# Fitting a nanobody to replication protein A

How do you grip a protein surface where greasy side chains, a charged carboxylate and exposed backbone lie side by side? The greasy parts favor burial, while the polar parts need partners to replace the water they lose. That is the problem posed by this site on replication protein A from Methanococcus maripaludis.

Here is the target, possibly one domain of the full protein: MNYKISELMPNLSGTINAEVVAAYPKKEFSRKDGTKGQLKSLFLKDDTGSIRGTLWNELADFEVKKGDIAEVSGYVKQGYSGLEISVDNIGIIEKSLEHHHHHH

And here is our starting nanobody: QVQLQESGGGLVQAGGSLRLSCAASGSILSDNPTGWYRQAPGKQRELVAVIASGRTDYADSVKGRFTISRDNAKNTVYLQMDSLRPEDTAVYYCNAAQWGETVKLYWGQGTQVTVSS

Co-folded model of the target and the binder:
């Protein structure tokens, strides 16, 4: 189901359409069992609010840039700094000028 | 200061019905998304039902049996639970999420629902 960011609650699974306000560099981390993972953090907004999203593992390689409009699906959880989306699917609805390198 | 108060829990036979209420001081429930959660012993808390902006959504396990509703005049959100099953046994909590620059979460203390076979 599609939601506005201001409609999100803990443990909700759903989809938002949001502008990517920031796309932070991919980071590696170590799990408790010694295996390695990777993540990429996004800061997402719509006309009702903003929320962090995390692209885990293979999704961290997804090409997404500041200014993109994305369809983001995932699970809402309580993070350290508030609610966040653990992303399980993402697609670009509209690419930014930064994505294209120059205005067209 | 906002507080949420659940009520309406108790012991009920399988196939029976209960109505839970979540009441708040002020308008927190009328202006913000509100949900019912449940937690059975030894299990993680799960979202059961949500109401936001007049829209509702449900966990698959309760669709068709549970109905969330809101009475803004009473600052109250309800969970009507029909066709209850033993696996619905849990502590039920309400939560409201107040979005601003950050989100504030308001939880009630919970109400026990026990469904006997």
């Amino acid at each position: 189901m599609n939601y506005k960011i201001s409609e999100l609650m803990p443990n909700l699974s759903g989809t938002i359409n949001a502008e990517v306000v920031a796309a932070y560099p991919k980071k590696e981390f170590s799990r408790k069992d010694g295996t390695k993972g990777q993540l990429k953090s996004l800061f997402l907004k719509d006309d009702t609010g903003s929320i962090r999203g995390t692209l885990w593992n293979e999704l961290a390689d997804f090409e997404v840039k500041k200014g993109d409009i994305a369809e983001v699906s995932g699970y809402v959880k309580q993070g350290y700094s508030g609610l966040e989306i653990s992303v399980d699917n993402i697609g670009i609805i509209e690419k930014s000028l930064e994505h294209h390198h120059h205005h067209h | 200061q906002v507080q949420l108060q659940e009520s309406g829990g108790g012991l009920v036979q399988a196939g029976g019905s209960l109505r839970l209420s979540c009441a708040a001081s002020g308008s927190i429930l009328s202006d913000n998304p509100t949900g019912w959660y449940r937690q059975a012993p030894g299990k993680q808390r799960e979202l059961v039902a949500v109401i936001a902006s007049g829209r509702t959504d449900y966990a698959d396990s309760v669709k068709g049996r549970f109905t969330i509703s809101r009475d803004n005049a009473k600052n109250t959100v309800y969970l009507q639970m029909d066709s209850l099953r033993p696996e619905d046994t849990a502590v039920y909590y309400c939560n409201a999420a107040q979005w601003g620059e950050t989100v504030k979460l308001y939880w009630g203390q919970g109400t026990q629902v026990t469904v006997s076979s």

Numbering runs sequentially along each chain, not by an antibody scheme. Every structure and binding effect we discuss is computed, not measured.

At the outset, the binder's CDR2 faces the target's N-terminus and E7, CDR1 meets E7 and M9, and CDR3 reaches from I5 to P10 and over to L83. Framework residues cover the target's P10 to L12. Every swap is in the binder, and each variant is built on and compared with the best design so far, our baseline.

## L105→T

L105→T likely disfavors complex formation, and strongly. In the baseline, this CDR3 leucine rests against the target's P10 and L83. With threonine, the complex cannot be modelled reliably. A shorter, more polar side chain probably covers that greasy pair poorly.

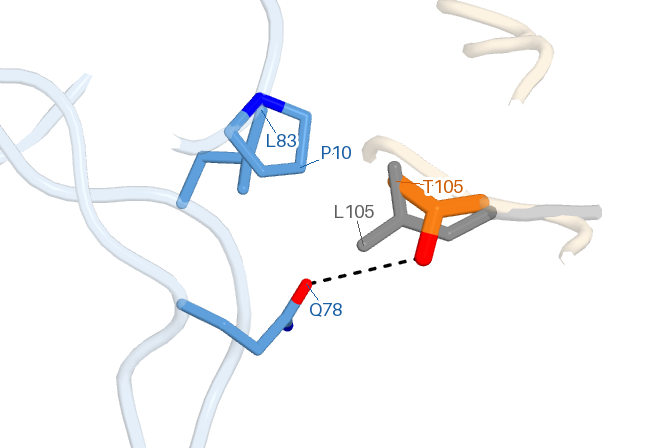
L105→T beside target P10, Q78 and L83, with the old side chain gray, the new one orange and target residues blue. Dashes in these pictures mark polar contacts in a single prediction; the discussion ignores those that don't recur across predictions.

## G35→F, T56→V, A97→Y and W99→L

What these swaps do to predicted binding is weaken it greatly, leaving no dependable structure. Aromatic rings replace small residues beside the target's M9, while position 56 only grazes its M1. Leucine also cannot supply W99's side-chain hydrogen bond donor near the target's L8 backbone. Crowding and lost contact are both plausible, and we cannot separate them.

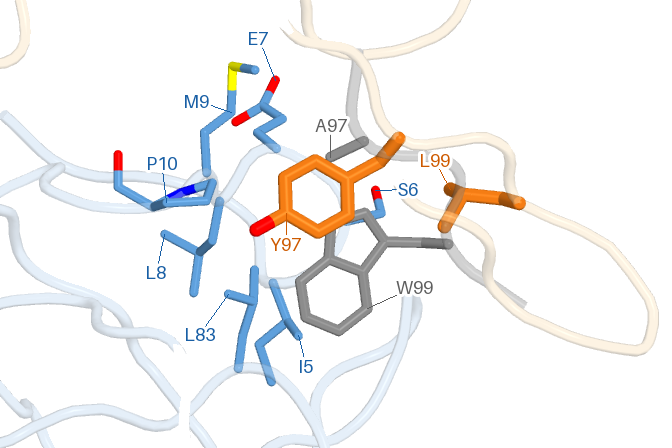
W99→L and A97→Y laid onto the baseline pose, near target I5 through P10 and L83.

## G35→M

With G35→M, binding is expected to fall far below the baseline. This CDR1 glycine only brushes the target's M9, and the variant finds no reliable placement. There may simply be no room for a long side chain.

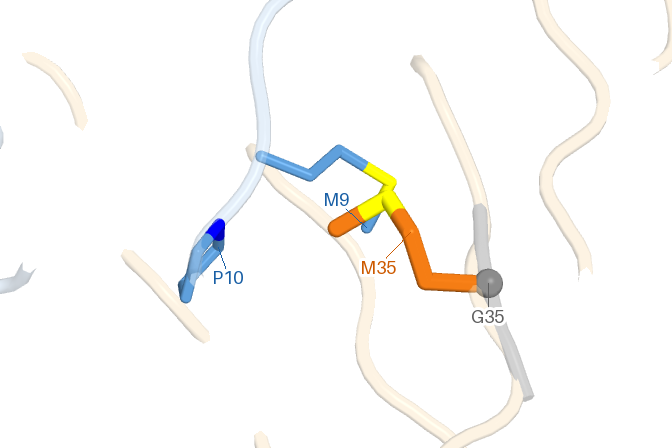
G35→M laid onto the baseline pose, near target M9 and P10.

## P33→K, S53→D, A97→K and L105→Y

This set likely disfavors complex formation heavily, and its docking is uncertain. Lysines replace two residues touching the target's nonpolar M9, aspartate replaces a hydrogen bond partner of its acidic E7, and tyrosine displaces the leucine beside its P10. Any of these could be costly.

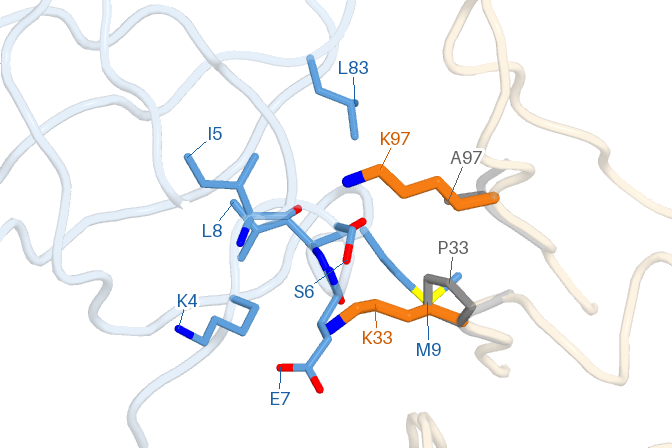
P33→K and A97→K laid onto the baseline pose, near target K4 through M9 and L83.

## S53→T and R55→G

What this pair does to modelled binding is weaken it. Binder R55 forms a salt bridge with the target's E7, touches M1 and hydrogen bonds to the N2 backbone. Glycine gives all that up. The binder's T53 and G54 now reach E7 through backbone hydrogen bonds, which apparently do not compensate.

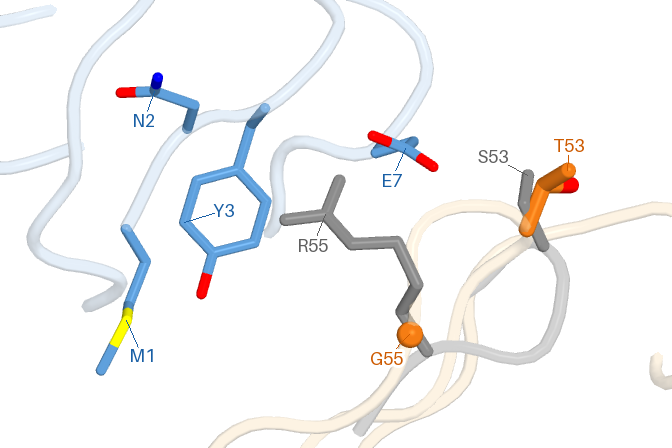
R55→G and S53→T beside target M1, N2, Y3 and E7.

## T34→L and V103→L

Once both leucines are in, binding is expected to drop sharply, with no trustworthy arrangement of the complex. T34 only skims the target's M9, while V103 leans on its L83. Extra bulk may fit badly at either position.

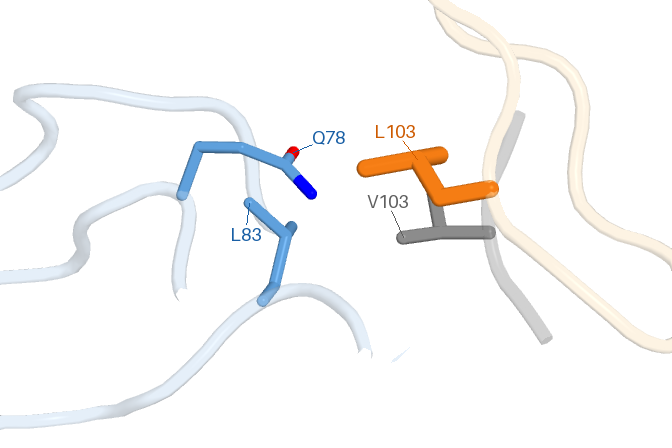
V103→L beside target Q78 and L83.

## A52→E

A52→E likely works strongly against complex formation. The CDR2 alanine sits against the target's E7, so glutamate would bring two negative charges together. Repulsion is a reasonable inference, though we have no reliable structure to confirm it.

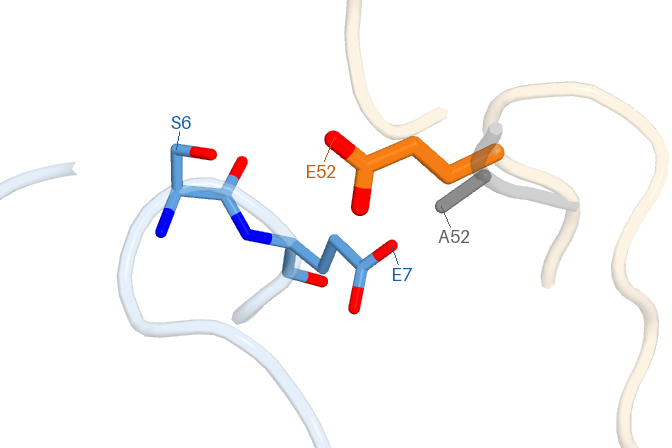
A52→E laid onto the baseline pose, near target S6 and E7.

## N32→H, T34→V, A52→P and K104→T

What these swaps do to predicted binding is strengthen it, and all four enter the baseline. Proline keeps position 52 against the target's E7 and also reaches its Y3, offering a compact nonpolar ring to an aromatic one. V34 still just grazes the target's M9, and positions 32 and 104 make no lasting contact before or after. Proline is the visible change, but we cannot credit it alone.

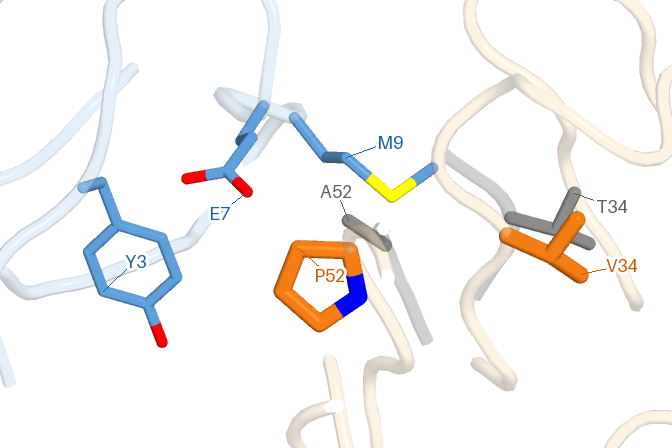
A52→P and T34→V beside target Y3, E7 and M9.

## P52→K and T56→F

With this pair, binding is expected to decrease relative to the new baseline. Lysine still touches the target's Y3 and E7, but shows no salt bridge, and binder S53 loses its hydrogen bond to E7. F56 loses the faint contact with target M1. Binder L105 gains target Q78, apparently too little to offset a disturbed CDR2.

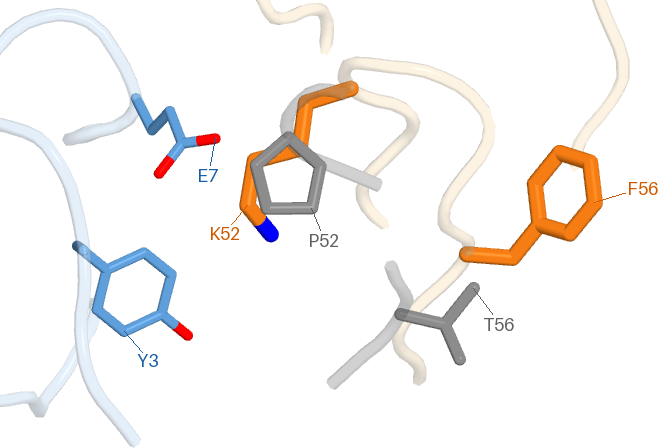
P52→K and T56→F beside target Y3 and E7.

## P33→R and V50→L

These swaps likely disfavor complex formation severely, and the binder's placement becomes uncertain. Both original residues touch the target's M9, and P33 also meets its E7. Arginine might seem a good partner for E7, but both replacements are larger and could crowd the methionine.

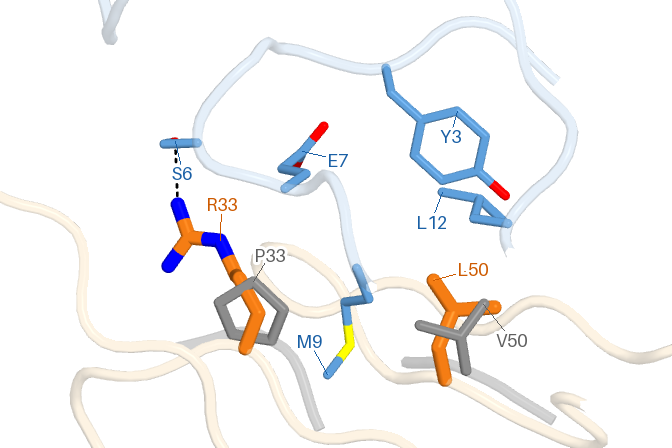
P33→R and V50→L beside target Y3, S6, E7, M9 and L12.

## V103→A

What V103→A does to predicted binding is leave it about as is. Alanine still touches the target's L83, and binder L105 now reaches that leucine too, so valine's extra carbons seem dispensable. The baseline keeps V103.

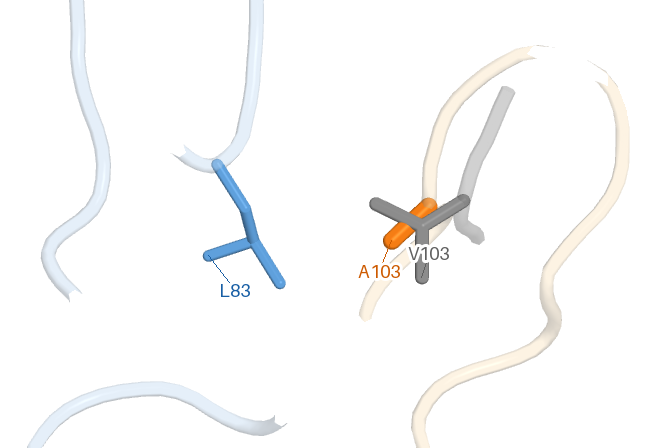
V103→A beside target L83.

## L105→A

With L105→A, binding is expected to decrease steeply. The baseline leucine covers the target's P10, and trimming it leaves no credible model of the complex. Alanine is nonpolar, yet it fares badly as threonine does, suggesting that reach matters here.

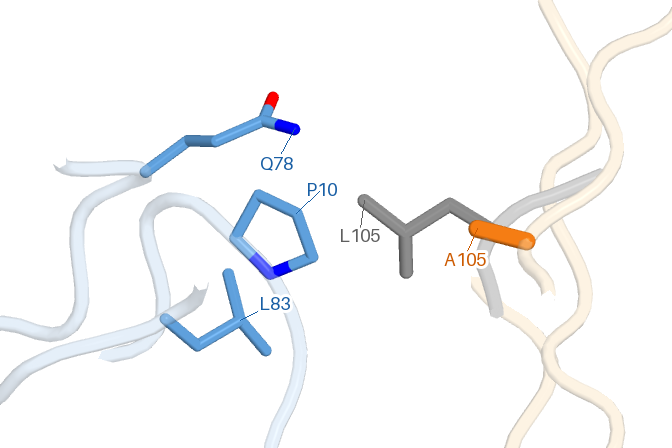
L105→A laid onto the baseline pose, near target P10, Q78 and L83.

## W99→Y

W99→Y likely disfavors complex formation. This CDR3 tryptophan nestles against the target's I5, S6, L8 and L83 and hydrogen bonds to the S6 and L8 backbone. Tyrosine bonds to the I5 and L8 backbone and still touches I5 and S6, but loses the packing against both leucines. Its smaller ring probably fills the space less well.

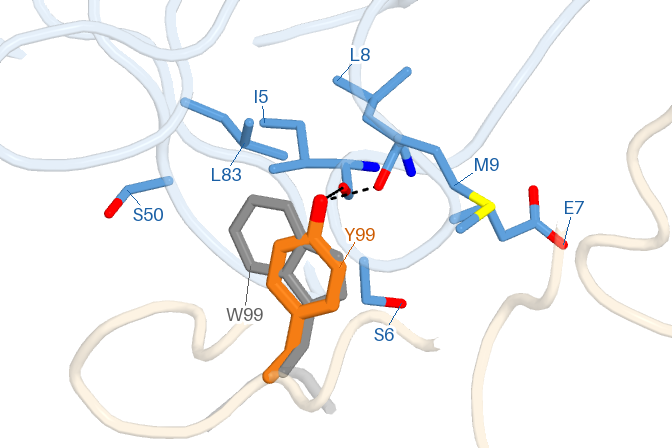
W99→Y beside target I5 through M9, S50 and L83.

## D57→E

What D57→E does to predicted binding is strengthen it, and it joins the baseline. The longer CDR2 acid keeps the hydrogen bond to the target's Y3 but lets go of M1. Elsewhere, binder P52 gains contact with target L12, S53 settles against target E7, and E101 pairs backbones with target S50.

There are losses too: binder R55 drops its salt bridge, and N95 and A97 leave the target's M9. The extra reach may let the binder reseat, but these mixed contacts do not clearly explain the gain.

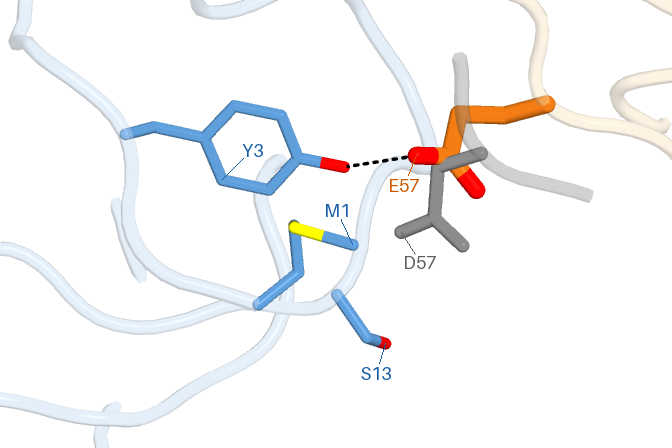
D57→E beside target M1, Y3 and S13.

## G35→P and G100→T

Once these glycines are replaced, binding is expected to fall far below the baseline, with no dependable docking. G35 only grazes the target's M9, and G100 its T48 and G49. Contacts explain little here; proline or the branched threonine may strain the backbone.

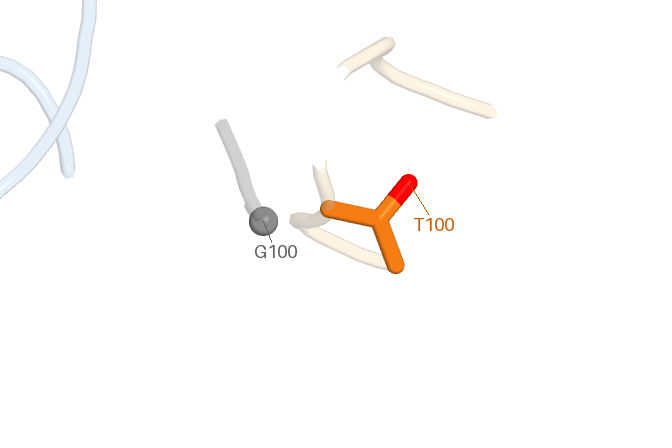
G100→T laid onto the baseline pose, with no target residue close enough to draw.

## W99→F

W99→F likely disfavors complex formation strongly, leaving the binding geometry unresolved. In the current baseline, tryptophan touches the target's I5 and S6 and hydrogen bonds to its L8 backbone. Phenylalanine is smaller and has no side-chain donor. Since tyrosine retains a donor and a defined complex, that hydrogen bond probably matters alongside ring size.

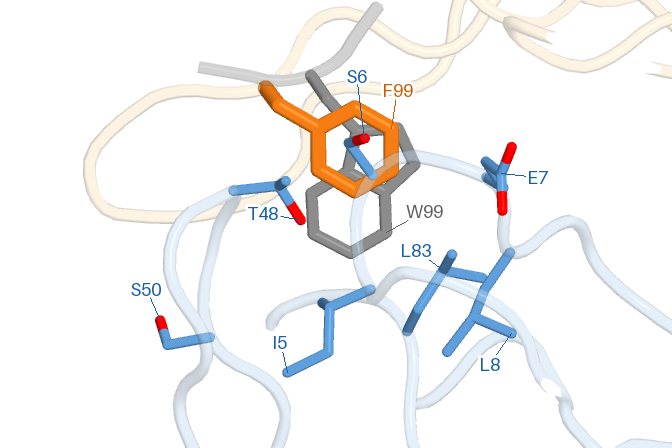
W99→F beside target I5 through L8, T48, S50 and L83.

## G100→R and V103→A

What this pair does to modelled binding is strengthen it, and both swaps carry forward. R100 merely brushes the target's T48, while A103 keeps target L83 and releases G82. Binder R55 regains its salt bridge to target E7, E57 leans on target Y3, and R45 gains a backbone hydrogen bond to target N11. Binder P52 loses target L12, and E101 its backbone bond to target S50.

V103→A alone is neutral on an earlier baseline, which hints at a role for arginine, but any effect looks indirect.

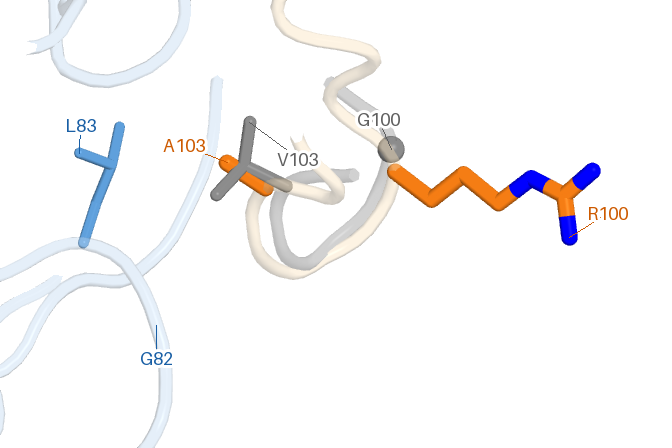
V103→A and G100→R beside target G82 and L83.

## V50→T and L105→F

With these swaps, binding is expected to decrease greatly, and no reliable complex emerges. Threonine puts a hydroxyl where valine meets the target's M9. Phenylalanine puts a broad ring where leucine fits against its P10, Q78 and L83. Either mismatch could be responsible.

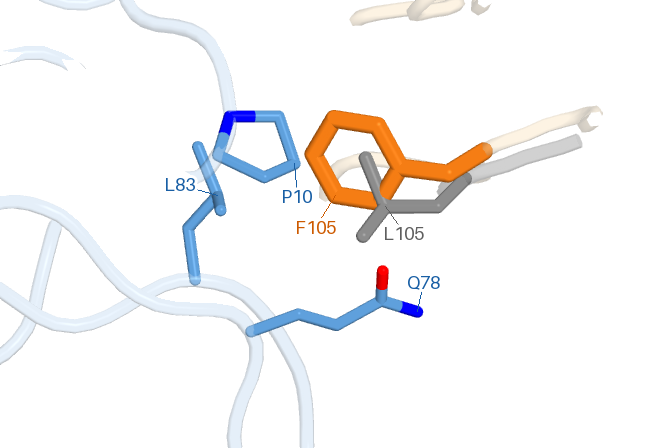
L105→F beside target P10, Q78 and L83.

## V50→E, W99→R, T102→R and L105→I

This combination likely disfavors complex formation heavily, and the fit cannot be modelled with confidence. Charges replace the valine on the target's M9, the tryptophan among its I5, L8 and L83, and the threonine on its S50. Isoleucine also reshapes the contact with target P10. Burying charge is a plausible cost, though no swap is isolated.

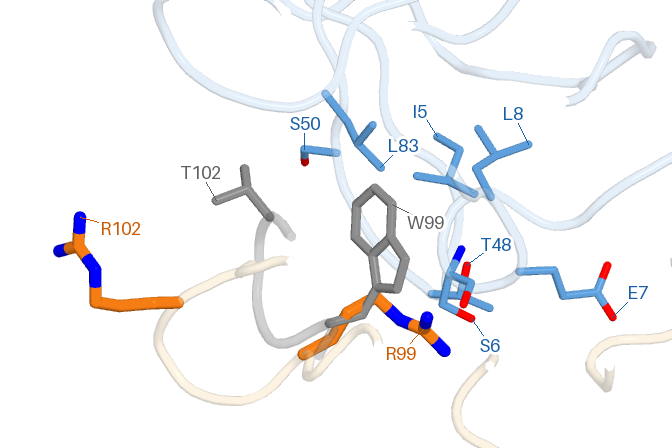
W99→R and T102→R laid onto the baseline pose, near target I5 through L8, T48, S50 and L83.

## What this target asks of a binder

Our best design carries N32→H, T34→V, A52→P, D57→E, G100→R, V103→A and K104→T: QVQLQESGGGLVQAGGSLRLSCAASGSILSDHPVGWYRQAPGKQRELVAVIPSGRTEYADSVKGRFTISRDNAKNTVYLQMDSLRPEDTAVYYCNAAQWRETATLYWGQGTQVTVSS

Its interface is confidently modelled, and it is predicted to bind far better than the start.

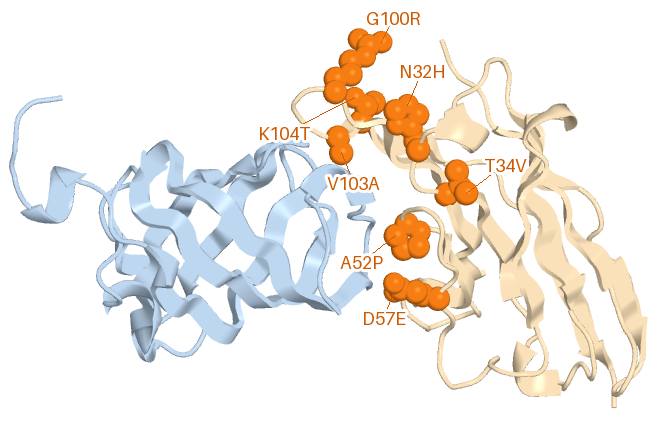
The final complex, with the target pale blue, the binder pale orange and changed side chains as orange spheres.

The predictions favor two anchors in the binder's CDR3. W99 offers a large ring to the target's I5, L8 and L83 and a donor to the nearby backbone. L105 supplies a leucine's reach across target P10, Q78 and L83. Beside them, alanine suffices at binder position 103, and E101 and T102 meet target S50.

Around the target's M9, the predictions favor keeping the binder's compact P33, V50 and G35, although only glycine is tested alone. Framework Y37, R45 and L47 cover target P10 to L12, with no alternatives tried. In CDR2, the favored arrangement has P52 against target Y3 and E7, S53 and R55 as polar partners for E7, and E57 hydrogen bonding to Y3.

What should we avoid? The predictions argue against an acid facing the target's E7, added bulk or charge around its M9, and shrinking either of the binder's anchors.